Student: The target is (4S)-4-hydroxy-5-phosphonooxypentane-2,3-dione isomerase from Klebsiella pneumoniae, and the site is a helical surface rich in glutamate. The binder is an antibody Fv.

Target sequence: MNVTLVEINIKPERVDEFLEVFRANHEGALREPGNLRFDVLQDPEVKTRFFIYEAYKDDEAVLAHKKTPHYLACVEKLEEMMSQPRQKRSFIGLLPQV

Starting design: VH: QVQLQESGPGLVKPSETLSLTCTVSGFTGDFYLWHWVRQAPGKGLEWLGVIYLVGYTAYNTPFTSRLTISVDTSKNQFSLKLSSVTAADTAVYYCARRELKRGIHWGQGTLVTVSS VL: EIVLTQSPDFQSVTPKEKVTITCRASQSAGRFLHWYQQKPDQSPKLLIKHASTLESGIPSRFSGSGSGTDFTLTINSLEAEDAATYYCQQDLNEPRTFGQGTKLEIK

Predicted structure:
């Protein structure tokens, strides 16, 4: 299981648009046969900070996700909205077993 | 400096295939996508389609059956093929290249005339 | 498909005037609306991205405002070099679309 935690920091004036941009990617990701989770999270203390907790069956499923129209559109839209580059940490998902 | 140049035949006969190549030169960062846009004489801009680095393509609805956009990253070339052309396809054709962090660059455009 | 309708189609303007061009979307484009300038025999040039962000190297007399369905490009104190055709363009949804254009000429 391939697990990634992505930190996304949004310009303050663009925070209200974040869900509009991410809803399509979230819904599209959940329809992918290789997707296991796609959680969109907001820091309760730093409202401009968001996290994406995503899990895929394997690396091939991650590569497939990055070729989807909902992913590609999300990345393009985010570029002008972010205050700094995305930060990623990748993990091998051990539990739950899938 | 990044420069884009469209190339191909300036004259294409009706019912044939219009084929264009866009070549990039100069320093280039990572590109994210390419667009093709055209402009008929005296008319506005018309978006034709996009290709992303990863190979995903999307076409404007009227062109879905006739248009093919492709990329050859080894040659820094993007291509357009438009089949079954008519006089209505006479236009200046532009390529445009987007880098996520550096914005968009446009080619100079090339006139393609569809005539017998 | 999001259809963009600009107003006016054509305007004859005097240097130093304030010029306003509007763009209306058939459904919300959010802030994913951009403005281009095109001079005769030239390729389009990006002026304003994301409704209101001035592109690097563009003079500060250009500004943009709006969100959702109603957008405005403003040229504050027009210069002779601003004679051109202006297009709004959206990329919230595919197909990406342009407005029909607004031609500005100098009186």

Tutor: All structures and outcomes here are computed from modelled interfaces, not measured. H: and L: mark the antibody's heavy and light chains, target residues have no prefix, and numbering is sequential along each chain.

Student: How does a mutant with H:Val54→Gln and L:Arg31→Gln fare?

Tutor: The valine rests against Lys67 and Leu72, while the arginine lies beside Arg14 and forms a salt bridge with Glu17. Predicted affinity falls sharply. No reliable pose emerges, and neither swap can be blamed separately.

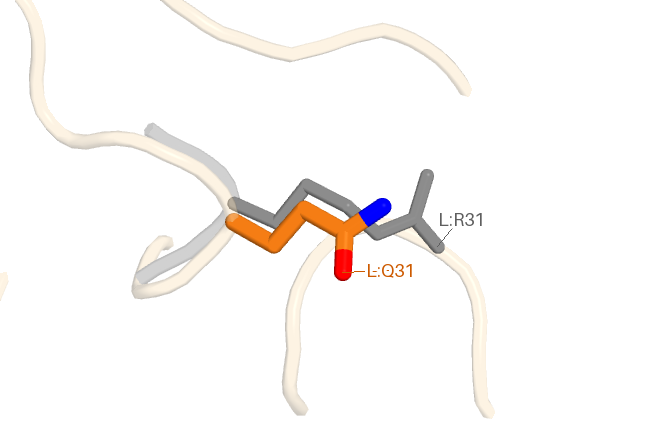
L:Arg31→Gln, with the old binder overlaid on the new pose; old side chains are gray, new ones orange, and target residues, where drawn, blue. Here and below, any dashes link polar atoms that lie close in one sampled model; the discussion ignores those that don't recur across predictions.

Student: What about H:Lys101→Tyr, where the lysine just grazes Glu79?

Tutor: Predicted affinity is about level, so the parent, our best design so far, stays. Tyrosine meets Glu79 and hydrogen-bonds to it through the backbone, but L:Arg31 loses its Glu17 salt bridge, perhaps offsetting the gains.

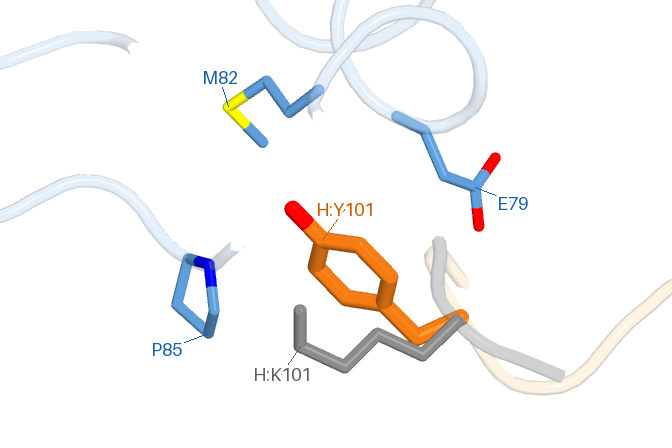
H:Lys101→Tyr, with Glu79, Met82 and Pro85.

Student: L:Leu92 makes a backbone hydrogen bond to Lys77. What does L:Leu92→Phe do?

Tutor: It is expected to enhance affinity, and this mutant becomes the parent. The bond persists, and the ring now lies against Lys77, probably covering the hydrocarbon part of that side chain.

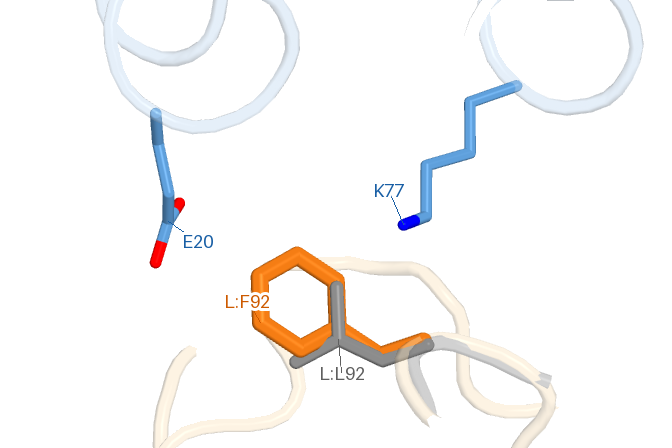
L:Leu92→Phe, with Glu20 and Lys77.

Student: And L:Arg31→Ser with L:Asp91→Thr?

Tutor: The arginine pairs with Glu17, and the aspartate sits near the like-charged Glu76. The calculation shows no preference, so neither swap is kept. Serine hydrogen-bonds to Glu17, possibly compensating for the salt bridge, while threonine only brushes Lys77.

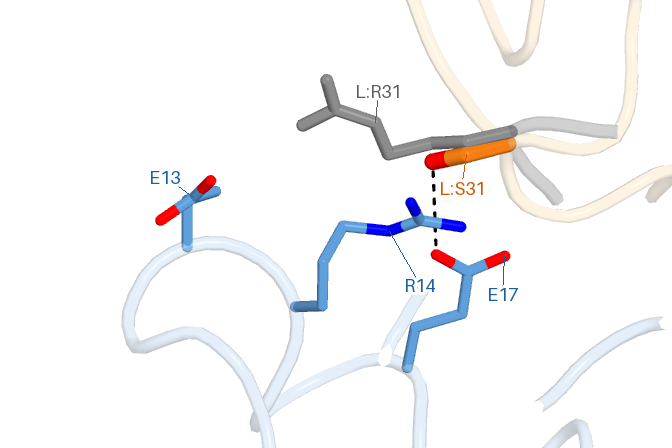
L:Arg31→Ser, with Glu13, Arg14 and Glu17.

Student: What if L:Asp91→Thr, beside Glu76, comes alone?

Tutor: Predicted affinity holds steady, and the parent stands. Threonine again hardly reaches Lys77, and removing the negative charge seems to offer little here.

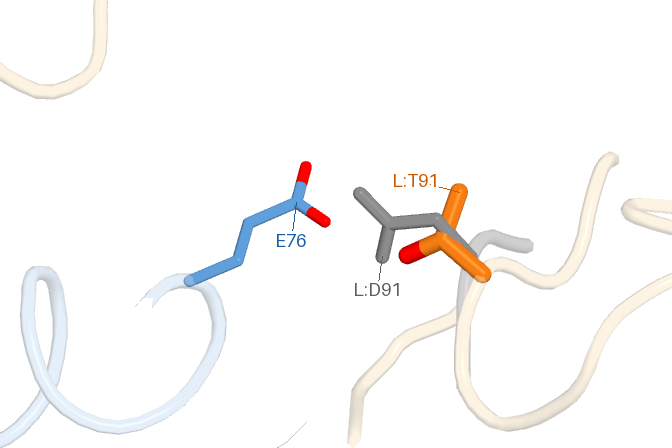
L:Asp91→Thr, with Glu76.

Student: How about L:Phe92→Tyr, adding a hydroxyl to the ring on Lys77?

Tutor: The calculation disfavors it. Tyrosine keeps the Lys77 contacts and adds a hydrogen bond to Glu20, but L:Arg31 no longer packs against Glu17. The new bond may not repay the cost of stripping water from the hydroxyl.

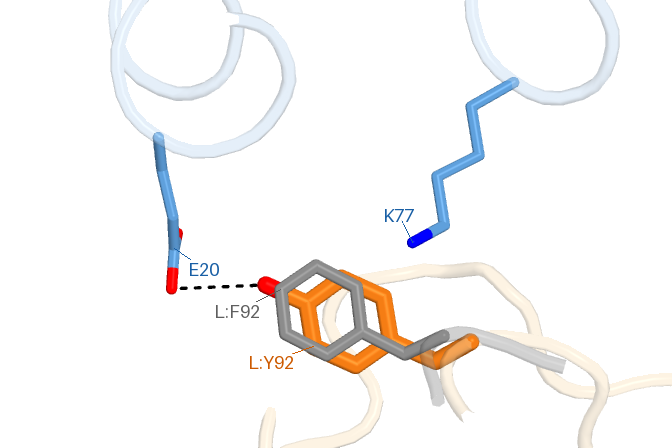
L:Phe92→Tyr, with Glu20 and Lys77.

Student: Suppose H:Leu33→Lys accompanies L:Phe92→Tyr?

Tutor: The leucine skims Glu76, and the phenylalanine leans on Lys77. This pair is expected to reduce affinity greatly, and it yields no dependable pose. Tyrosine alone costs less, so the lysine probably adds harm despite the nearby acid.

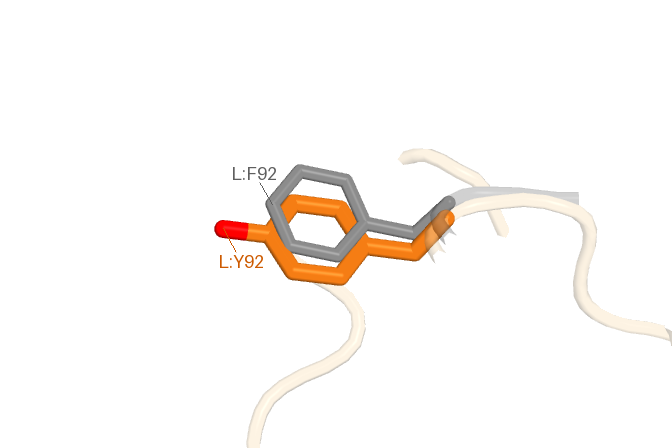
L:Phe92→Tyr, with the old binder overlaid on the new pose.

Student: What happens with L:Ser28→Arg and L:Asp91→His?

Tutor: The serine has no lasting target contact, and the aspartate neighbors Glu76. Predicted affinity hardly moves, so the parent remains. Arginine forms a salt bridge with Glu20, and histidine grazes Lys77. A peripheral ion pair may add little because water competes for both charges.

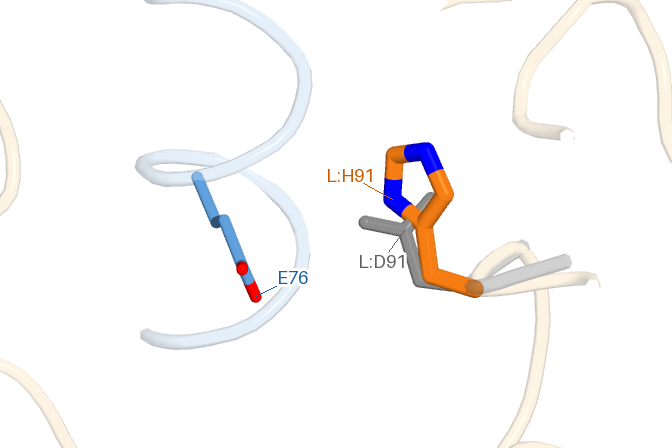
L:Asp91→His, with Glu76.

Student: How does L:Arg31→Trp do alongside L:Phe92→Tyr?

Tutor: The arginine touches Arg14 and pairs with Glu17, and the phenylalanine covers Lys77. This mutant is strongly disfavored by the calculation, with no trustworthy pose to inspect. The loss exceeds that of tyrosine alone, suggesting that a bulky, uncharged ring suits the charged patch around Glu17 poorly.

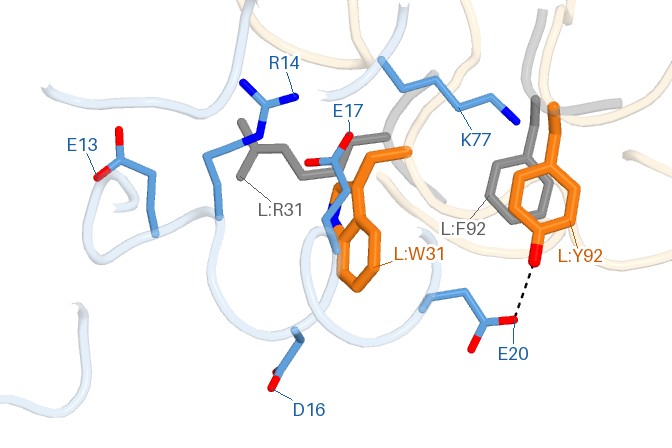
L:Arg31→Trp and L:Phe92→Tyr, with Glu13, Arg14, Asp16, Glu17, Glu20 and Lys77.

Student: And H:Arg98→Lys together with L:Gly30→Leu?

Tutor: The arginine lies against Glu76 in a salt bridge, while the glycine has no consistent partner. Predicted affinity rises, and both swaps enter the parent. Lysine preserves the Glu76 contacts, and leucine settles against Glu17 and Glu20. That added packing is a plausible cause, but neither swap is tested alone.

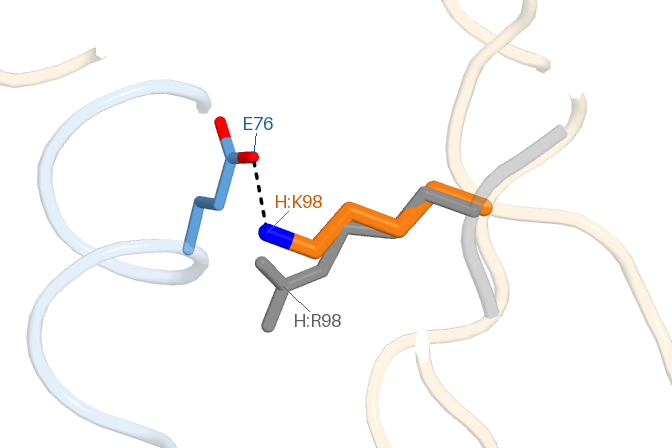
H:Arg98→Lys, with Glu76.

Student: L:Asp91 still sits near Glu76. What does L:Asp91→Thr do in this parent?

Tutor: Here it is favored by the calculation and carried forward. Threonine makes only a glancing contact with Lys77, so relief of charge repulsion is the likely benefit. Yet the same swap is neutral in the earlier parent, and its contacts do not explain the difference. Its value appears to depend on H:Lys98, L:Leu30 or both.

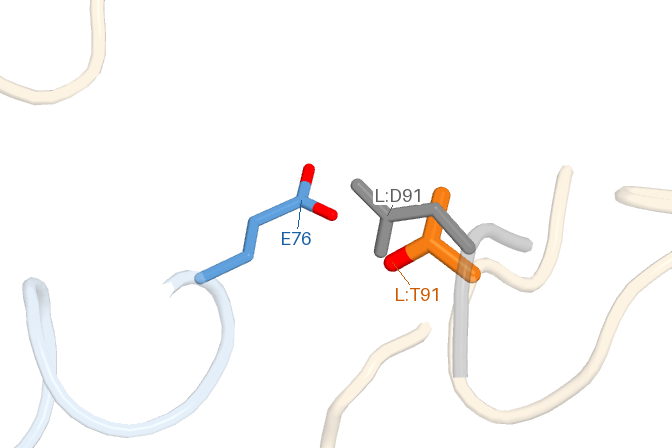
L:Asp91→Thr, with Glu76.

Student: What about L:Arg31→Glu?

Tutor: The arginine, though close to the positive Arg14, now forms salt bridges with Asp16 and Glu17 and hydrogen-bonds to the backbone of Glu13. Predicted affinity falls steeply, and no convincing pose is found. Repulsion from the surrounding acids probably outweighs any attraction between glutamate and Arg14.

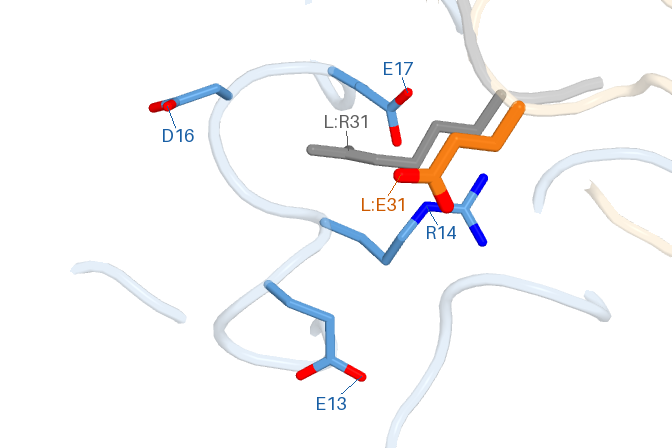
L:Arg31→Glu, with Glu13, Arg14, Asp16 and Glu17.

Student: H:Leu100 nestles against Val75, Glu76 and Glu79. How does H:Leu100→Asn fare?

Tutor: It is expected to reduce affinity. Asparagine only skims Glu79, and H:Lys98 stops packing against Glu76. New hydrogen bonds appear elsewhere, but they seem not to replace the nonpolar surface that leucine lays across this helix.

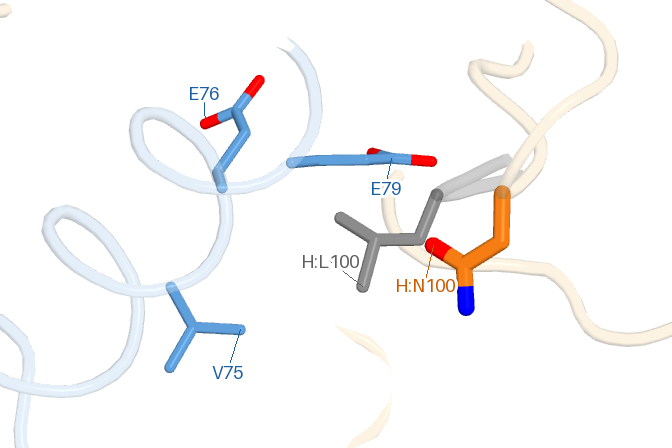
H:Leu100→Asn, with Val75, Glu76 and Glu79.

Student: And H:Tyr52→Phe combined with L:Phe92→Tyr?

Tutor: The heavy-chain ring rests on Leu72 and the light-chain ring on Lys77. Predicted affinity falls. Both replacements keep those partners, but packing is lost between H:Lys98 and Glu76 and between L:Leu30 and Glu20. The result fits the earlier cost of L:Tyr92, and leaves the separate effect of H:Phe52 unknown.

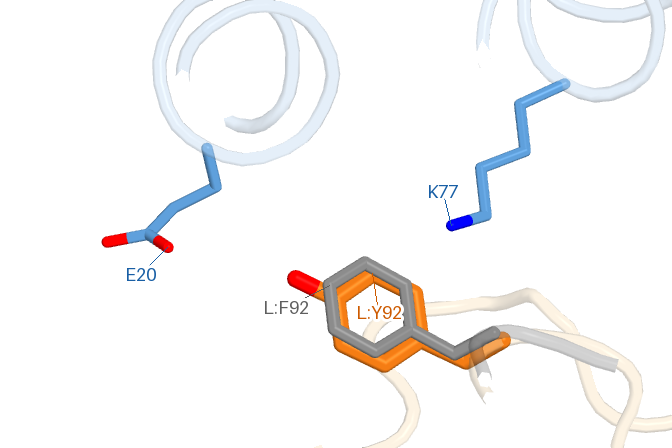
L:Phe92→Tyr, with Glu20 and Lys77.

Student: What comes of H:Lys101→Gly with L:Arg31→Ser?

Tutor: In this parent the lysine pairs with Glu79, and the arginine with Asp16 and Glu17. Predicted affinity is essentially unchanged, and the parent is retained. The glycine backbone hydrogen-bonds to Glu79, serine hydrogen-bonds to Glu17, and H:Lys98 gains a salt bridge with Glu79. These contacts may stand in for the missing ion pairs.

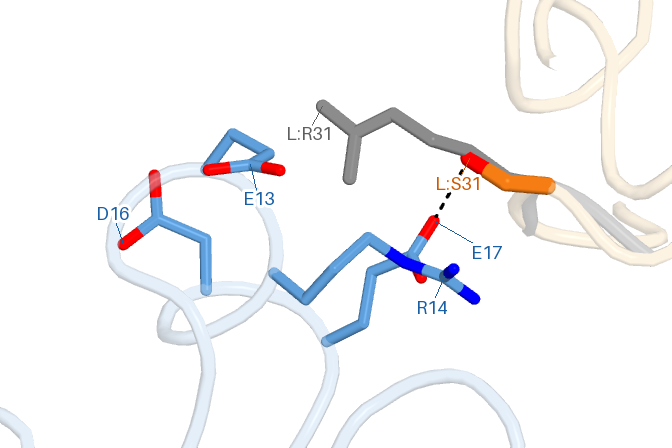
L:Arg31→Ser, with Glu13, Arg14, Asp16 and Glu17.

Student: L:Arg96 forms a salt bridge with Glu76. What does L:Arg96→His do?

Tutor: The calculation disfavors this mutant. Histidine has no stable contact with the target, and both H:Lys98 and H:Leu100 lose their packing against Glu76. Being shorter and mostly uncharged, histidine probably lacks both the reach and the charge to hold that glutamate.

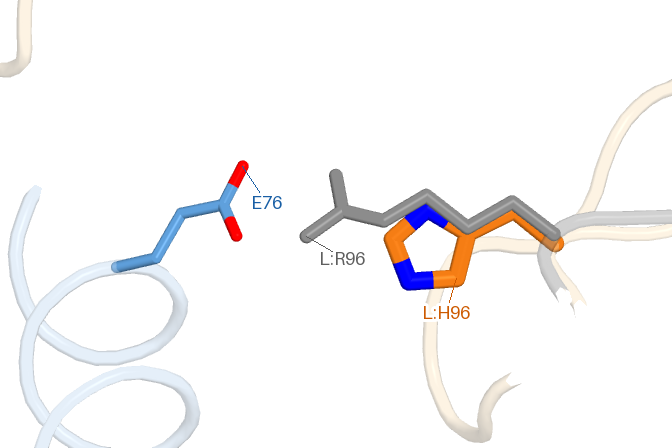
L:Arg96→His, with Glu76.

Student: How about H:Tyr32→Trp?

Tutor: The tyrosine hydrogen-bonds to the backbone of Leu72 and lies against Val75 and Glu76. Expected affinity stays about the same, so the swap is not adopted. Tryptophan gives up the bond but spreads over all three residues, apparently an even trade.

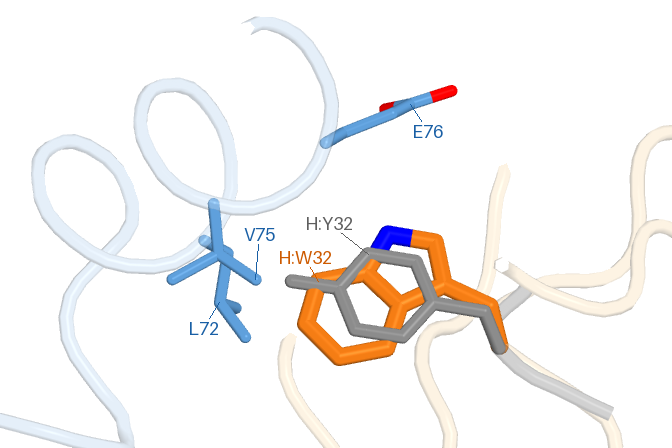
H:Tyr32→Trp, with Leu72, Val75 and Glu76.

Student: And L:Arg96→Lys, at the salt bridge with Glu76?

Tutor: Predicted affinity probably falls, though the result is uncertain, and the parent stays. Lysine keeps the salt bridge, but H:Leu100 slips off Glu76, and L:Arg31 loses its bond to Glu13 and its ion pair with Glu17. Arginine's longer reach and broader head may hold the surrounding interface in place better.

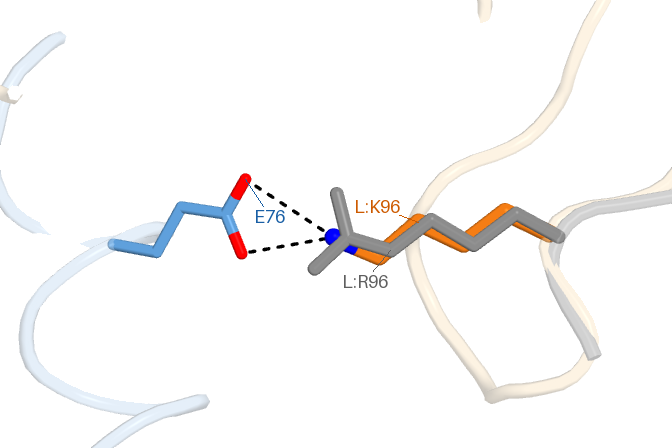
L:Arg96→Lys, with Glu76.

Student: Which design comes out best overall?

Tutor: The one carrying H:Arg98→Lys, L:Gly30→Leu, L:Asp91→Thr and L:Leu92→Phe. Its predicted affinity is far above that of the start, and its interface is modelled with confidence.

Final design: VH: QVQLQESGPGLVKPSETLSLTCTVSGFTGDFYLWHWVRQAPGKGLEWLGVIYLVGYTAYNTPFTSRLTISVDTSKNQFSLKLSSVTAADTAVYYCARKELKRGIHWGQGTLVTVSS VL: EIVLTQSPDFQSVTPKEKVTITCRASQSALRFLHWYQQKPDQSPKLLIKHASTLESGIPSRFSGSGSGTDFTLTINSLEAEDAATYYCQQTFNEPRTFGQGTKLEIK

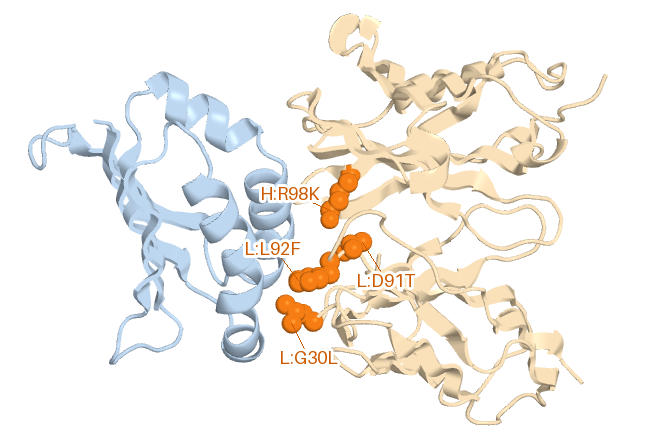
The whole final complex, with the target pale blue, the binder pale orange, and side chains that differ from the start as orange spheres.

Student: So what does this target want from a binder?

Tutor: The predictions favor positive charge around Glu76, from L:Arg96 and H:Lys98, with neutral L:Thr91 replacing an acid in that setting. They also favor nonpolar side chains laid along the helices: H:Leu100 across Val75, Glu76 and Glu79, L:Phe92 against Lys77, and possibly L:Leu30 over Glu17 and Glu20. Either H:Tyr32 or H:Trp32 serves near Leu72 and Val75. Facing Glu17, L:Arg31 fits, and a small hydrogen-bonding serine is tolerated in the combinations tried.

The calculation disfavors glutamate in place of L:Arg31, and probably tryptophan too, as well as asparagine for H:Leu100, histidine for L:Arg96, and a hydroxyl on L:Phe92. Nor does it reward positive charge everywhere on this acidic site: the mutant containing L:Arg28 gains nothing, and the one containing H:Lys33 fares far worse.